The site on this Imm61 family immunity protein, from an unclassified Mycobacterium, posed a problem of mixed charge. A binder had to accommodate helical acids (Asp86, Asp90, Asp91, Glu143), arginines on a strand and loops (Arg57, Arg60, Arg98), and a hydrophobic stretch from Leu94 to Ile96.

Target: MTAAPTFSADLLQWARRAGYALTPSDSSGAAILWSDPGGETRYYTRQGDDGWLMLTRASRGGGEQFTLRASSMDVLERYLFGVFGDVIRDDEGLPILRSPWAESDVAVGYNLSPISEDGFMTLSTADSTALAVAQGKTTGLLELVPLSQYLRLNISELKDSFLSEDGAPLMSGDSYTRTSNQ

Starting nanobody: QVQLQESGGGLVQAGGSLRLSCAASEHTSSIRSVGWFRQAPGKEREFVAAISLKSGFTYYADSVKGRFTISRDNAKRTQYLQMSSLKPEDTAVYYCAADLFLPWSPNPDDYSYWGQGTQVTVSS

Computed backbone of the complex, before any changes:
């Protein structure tokens, strides 16, 4: 049994800008980011015995649905910066940035596994250190390809990308910015 | 609880047009996005189009770009999928779906509410 994970101040401020409040811990050991008011949409984060984080999502009409496993809070928070970033963009009348998600859009320095027999896809560093797991081939690409691109930016650059009209430095036109080491 | 009702399906000849409607049975002010998905027999449900009800931006699968247009009528709390230049491979059950949080997703698992579906059949 593990304690609820703790989110960074940067992510909590970002989530609040997207209209989400935090319940730091519930009886199941989850930290919950929920849409304020009312909690109609809720993200649950739990840490497993292996140290990995599990993210699920629930809405008023259903129970928790698996979204992502992440090797660390840094990886999980990068994913959530993107999720809330697109909400912030939509609120400001800007198009979302998560559109490119073909396998060829994986960032340099990262790899995607083939989908496993039990239906999971893994994002890893070039040296095969696992970072995140998503379910399903289409869903795996949708979740893991943008995440690979978020991981190459620092948090300030990532936030700037979601606040800028053209999505730079994450985006260059309709594609991710292509760099060999940045 | 949000309930969605599709209408406008039917039989049409290749090259023809159809307009599908998706109406919410309850107050829709909390819905962020509405999407259309389709499923042919023996195939997985696939994304067709979506609209953010907040920003008005629209998103399309590559296979329908230029042929299909999603739009909304705020006064009627209804949104539409205008399908033109229909092909036999567009034959499927079409579902509308809604989500309270995400402005768009091609992933059907991201949508919390679903209609029952409407059949579109395109004959050659």

Every structure and statement about binding here came from computation, not measurement. Numbering is sequential along each chain, without an antibody scheme. Each mutant was built on and compared with the template, the best design so far.

The first edit, S112D, replaced a CDR3 serine that hydrogen-bonded to target Ser59. Predicted binding was essentially unchanged, and the edit was not kept. The aspartate merely rested against Ser59, with no salt bridge to show for its charge.

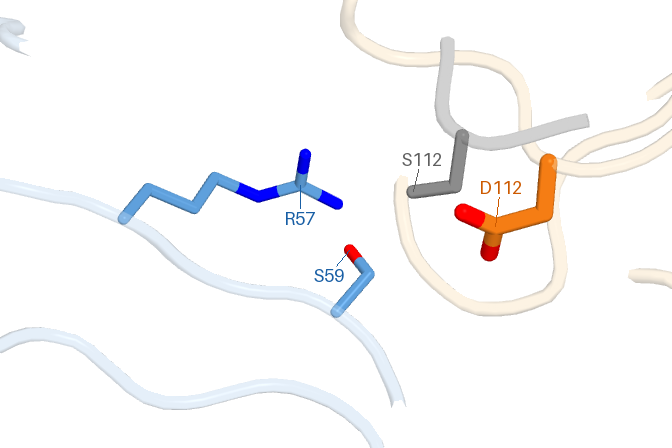
S112D beside target Arg57 and Ser59, with the old side chain gray, the new one orange and target residues blue. Here and below, any dashes link polar atoms that lie close in one sampled model; a bond that most other predictions lack is treated as absent in the text.

S112D returned alongside F57N and D109N. In CDR2, Phe57 had lain on target Gly93, Leu94 and Pro95, while CDR3's Asp109 had grazed target Thr139. Predicted binding strengthened, and this mutant became the template. Binder Asn57 met Ile96, Asn109 hydrogen-bonded to Thr139, and Asp112 paired with target Arg57 while bonding to Ser59. Better polar pairing probably helped, though no single edit could be credited.

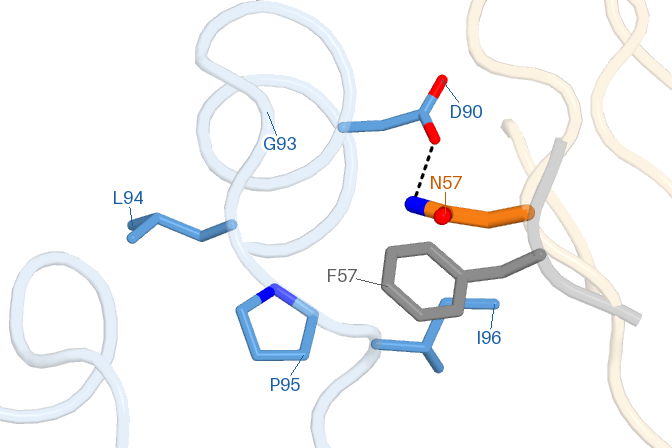
F57N with target Asp90, Gly93, Leu94, Pro95 and Ile96.

The next mutant combined S55G, Y59E and L100I. In the template, Ser55 hydrogen-bonded to target Asp90, Tyr59 lay against target Ile96 and Arg98, and Leu100 touched target Arg60. The result was weaker predicted binding. Glu59 formed a salt bridge with Arg98 but left Ile96, Ile100 moved to target Thr41 and Ser59, and Gly55 had no hydroxyl for Asp90. The losses may have outweighed the new charge pair.

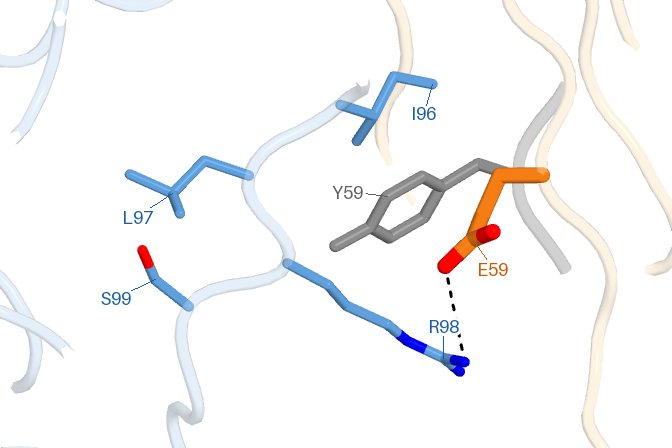
Y59E with target Ile96, Leu97, Arg98 and Ser99.

F101Y, L102R and D110Y came together in CDR3. Phe101 had packed against target Tyr20, Thr41 and Tyr43, and Leu102 had brushed Tyr43, Arg57, Val83 and Val87. Asp110 had made a backbone hydrogen bond to Arg57 while sitting near the like-charged Glu143. Predicted binding held level, so the template stayed. Tyr101 bonded to the target's Ala18 backbone, Arg102 leaned on Val83, and Tyr110 reached Tyr79, apparently without net benefit.

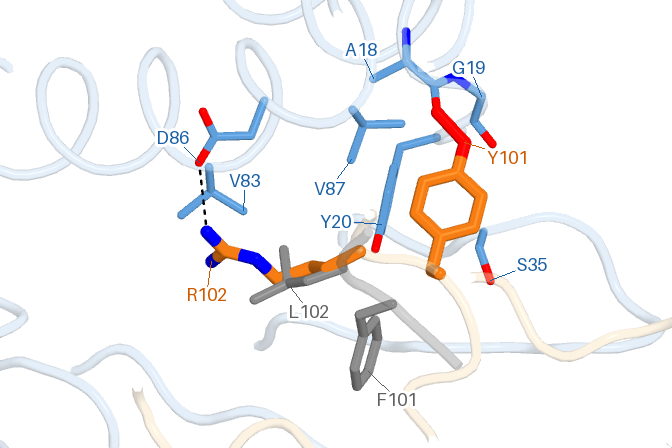
F101Y and L102R with target Ala18, Tyr20, Ser35, Val83 and Val87.

N107W enlarged a CDR3 residue that hydrogen-bonded to target Thr139 and nestled against Leu142. Predicted binding became far weaker. The indole lay against target Arg57, Thr139 and Glu143, but the nanobody shifted, breaking the salt bridge from its Asp99 to Arg57 and the hydrogen bond from its Glu44 to Thr138. The ring was probably too bulky for the original arrangement.

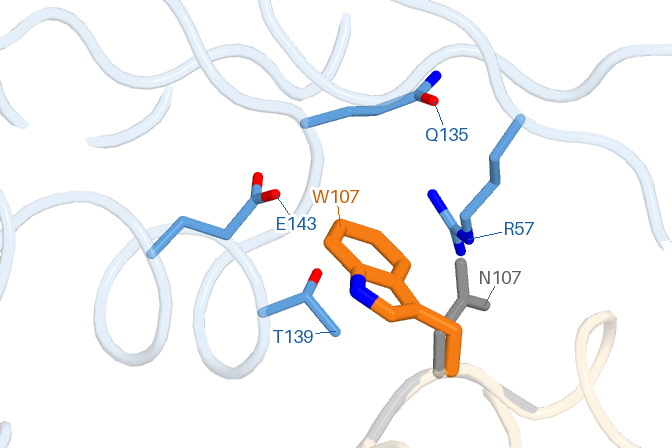
N107W with target Arg57, Gln135, Thr139 and Glu143, the old binder laid onto the new pose.

D110Y was then tried alone, removing the acid that sat by target Glu143 and bonded through its backbone to Arg57. This made no appreciable difference to predicted binding and was not retained. Tyrosine kept the backbone bond, packed against Arg57 and hydrogen-bonded to Tyr79 and Glu143. The contacts did not explain why this seemingly better fit brought nothing.

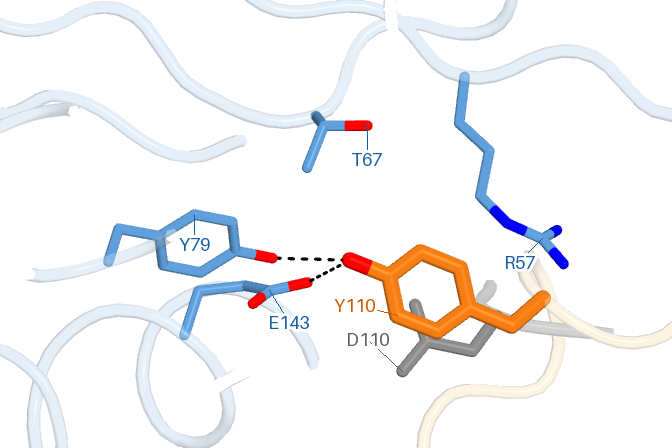
D110Y with target Arg57, Thr67, Tyr79 and Glu143.

Another mutant carried S52L, K54N and Y113K. In CDR2, Ser52 had hydrogen-bonded to target Asp90 and Lys54 had paired with Asp91, whereas CDR3's Tyr113 had only skimmed Arg60. Predicted binding was much weaker, and the nanobody could not be placed reliably. Stripping partners from neighboring acids was a plausible cause, although the edits were not separated.

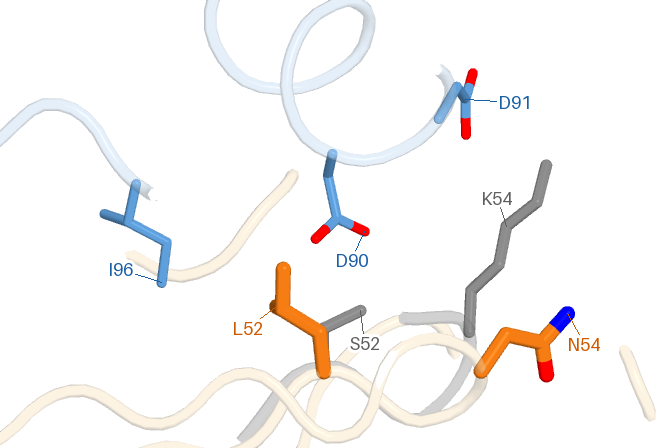
K54N and S52L with target Asp90, Asp91 and Ile96, the mutant laid onto the template's pose.

P103L altered a CDR3 proline seated on target Asp86, Val87 and Asp90. The mutant was predicted to bind more weakly. Leucine reached Ile96 but left Val87, while binder Trp104 came off Ile96 and Asn107 off Leu142. The proline's compact, rigid ring may have held the loop in shape.

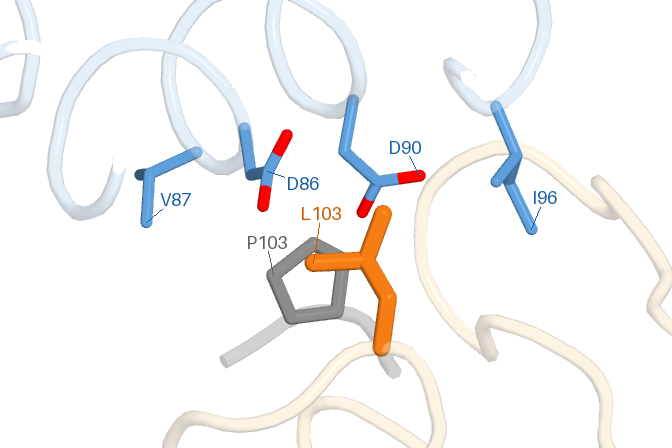
P103L with target Asp86, Val87, Asp90 and Ile96.

E26R, S55V and D99G each changed a polar contact: CDR1's Glu26 had paired with target Arg60, Ser55 had bonded to Asp90, and Asp99 had paired with Arg57. Predicted binding weakened sharply, with no dependable model of the complex. Reversing a charge, deleting another and removing a hydroxyl could each have contributed.

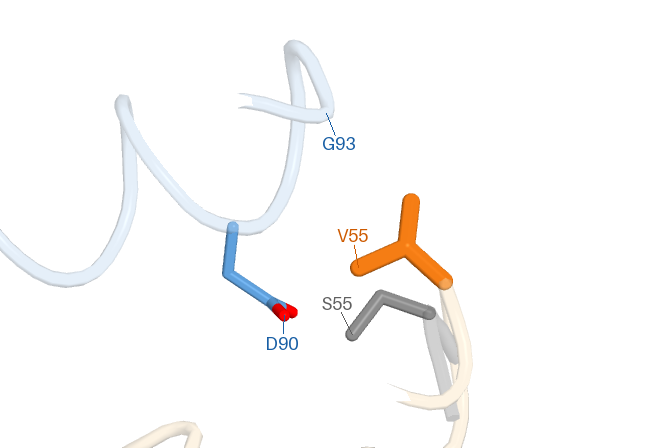
S55V with target Asp90 and Gly93.

F101D put an acid where the binder's ring had met target Tyr20, Thr41 and Tyr43. Predicted binding stayed about the same, as did the template. Aspartate hydrogen-bonded to target Ser35 and Thr41, so polar contacts seemed able to substitute for aromatic packing.

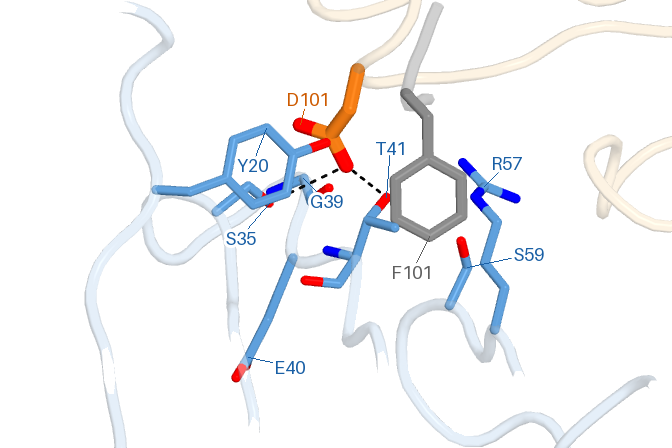
F101D with target Tyr20, Ser35, Glu40, Thr41 and Arg57.

F101I exchanged that same ring, with its packing on Tyr20, Thr41 and Tyr43, for a branched aliphatic group. Weaker predicted binding followed. Isoleucine touched target Tyr20, Ser35, Glu40 and Thr41, but binder Leu100 lost Arg60 and Asn107 lost Leu142. It offered neither a flat ring nor side-chain hydrogen bonds, and its branching may have disturbed the loop.

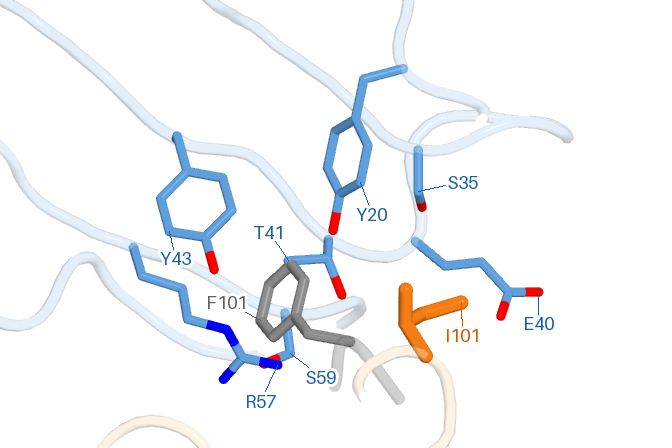
F101I with target Tyr20, Ser35, Glu40, Thr41 and Tyr43.

S52Y changed only the CDR2 serine bonded to target Asp90. The predicted binding was far weaker, and no trustworthy placement emerged. Tyrosine also has a hydroxyl, but carries it much farther out, suggesting that this spot needed something small. That would fit the earlier result with leucine too.

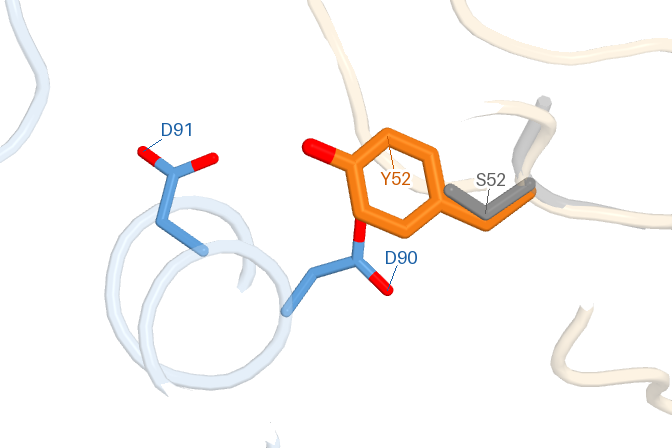
S52Y with target Asp90 and Asp91, the mutant laid onto the template's pose.

Y59N shortened the CDR2 residue lying against target Ile96 and Arg98. Predicted binding grew stronger, giving a new template. Asparagine kept both contacts and hydrogen-bonded to Arg98, which the backbone of binder Thr58 now also engaged. Unlike the earlier glutamate, the amide served the arginine without abandoning Ile96, which may explain the gain.

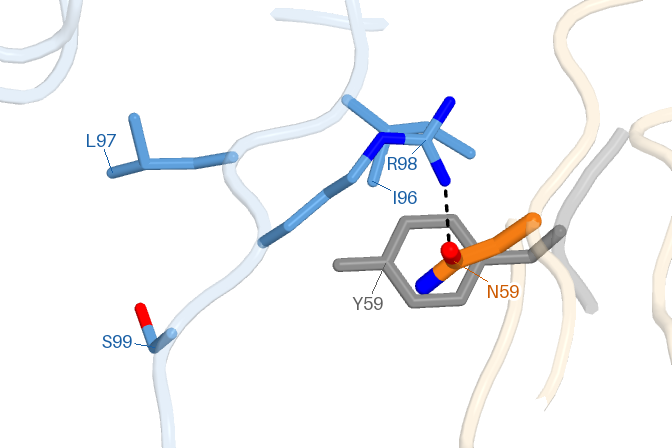
Y59N with target Ile96, Leu97, Arg98 and Ser99.

On this template, D110Y again replaced the acid next to target Arg57 and Glu143. This time predicted binding was weaker. Tyrosine still engaged Arg57 and Tyr79, but made no bond to Glu143. Binder Thr58 lost its bond to Arg98, while Asp62 gained a salt bridge there. The edit's effect apparently depended on its surroundings.

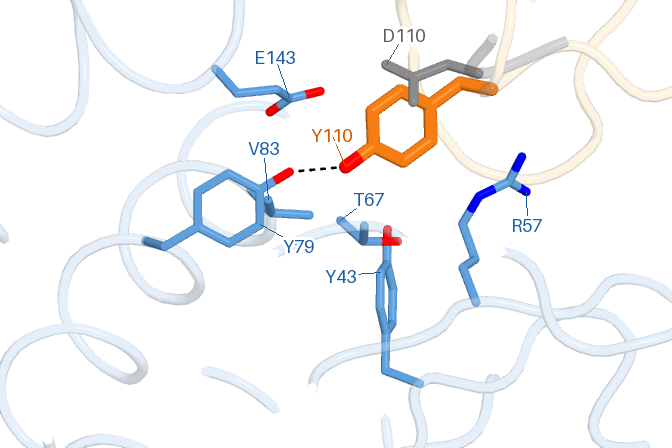
D110Y with target Tyr43, Arg57, Tyr79, Val83 and Glu143.

W104G removed the CDR3 indole that rested on target Ile96. Binding was predicted to be stronger, and the edit was kept. Glycine hardly reached Ile96, and binder Asn57 and Thr58 lost hydrogen bonds. However, binder Asp110 now paired with target Arg57, Asp62 paired with Arg98, and Leu102 settled on Val83. A smaller, more flexible residue may have let the loop seat better.

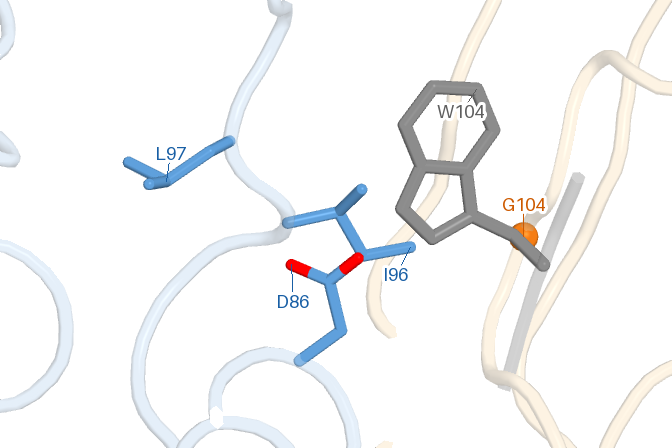
W104G with target Asp86, Ile96 and Leu97.

That mutant was the best overall, carrying F57N, Y59N, W104G, D109N and S112D. Its interface was modelled confidently, and its predicted binding was far stronger than at the start.

Final nanobody: QVQLQESGGGLVQAGGSLRLSCAASEHTSSIRSVGWFRQAPGKEREFVAAISLKSGNTNYADSVKGRFTISRDNAKRTQYLQMSSLKPEDTAVYYCAADLFLPGSPNPNDYDYWGQGTQVTVSS

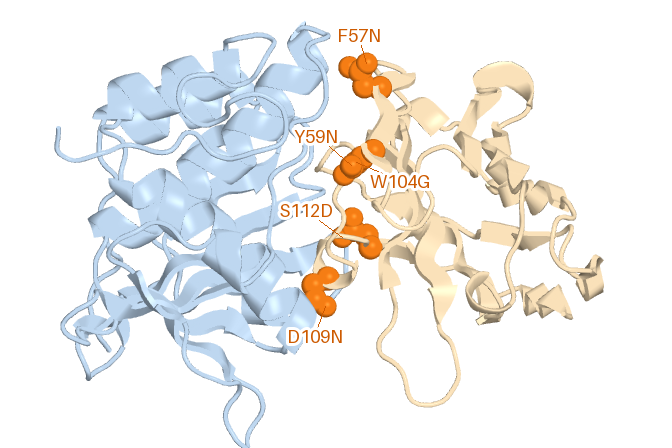
The final complex, with the target pale blue, the binder pale orange and changed side chains as orange spheres.

For this target, the predictions favored complementary charge and modest side chains. Target Asp90 and Asp91 were served by binder Arg32, Lys54 and the small hydroxyls of Ser52 and Ser55. The target's arginines met binder acids: Glu26 at Arg60, Asp62 at Arg98, and Asp110 and Asp112 at Arg57. Around target Ile96, the predictions preferred asparagines at binder positions 57 and 59 and glycine at 104, although the change at 57 was never tested alone. They also favored a compact Pro103 against the acidic helix and a small, polar Asn107 by Thr139 and Leu142, while position 101 tolerated a ring or an aspartate. They argued against bulk at 52, 103 and 107, isoleucine at 101, tyrosine at 110, and combinations of edits that left the target's charged groups without their partners.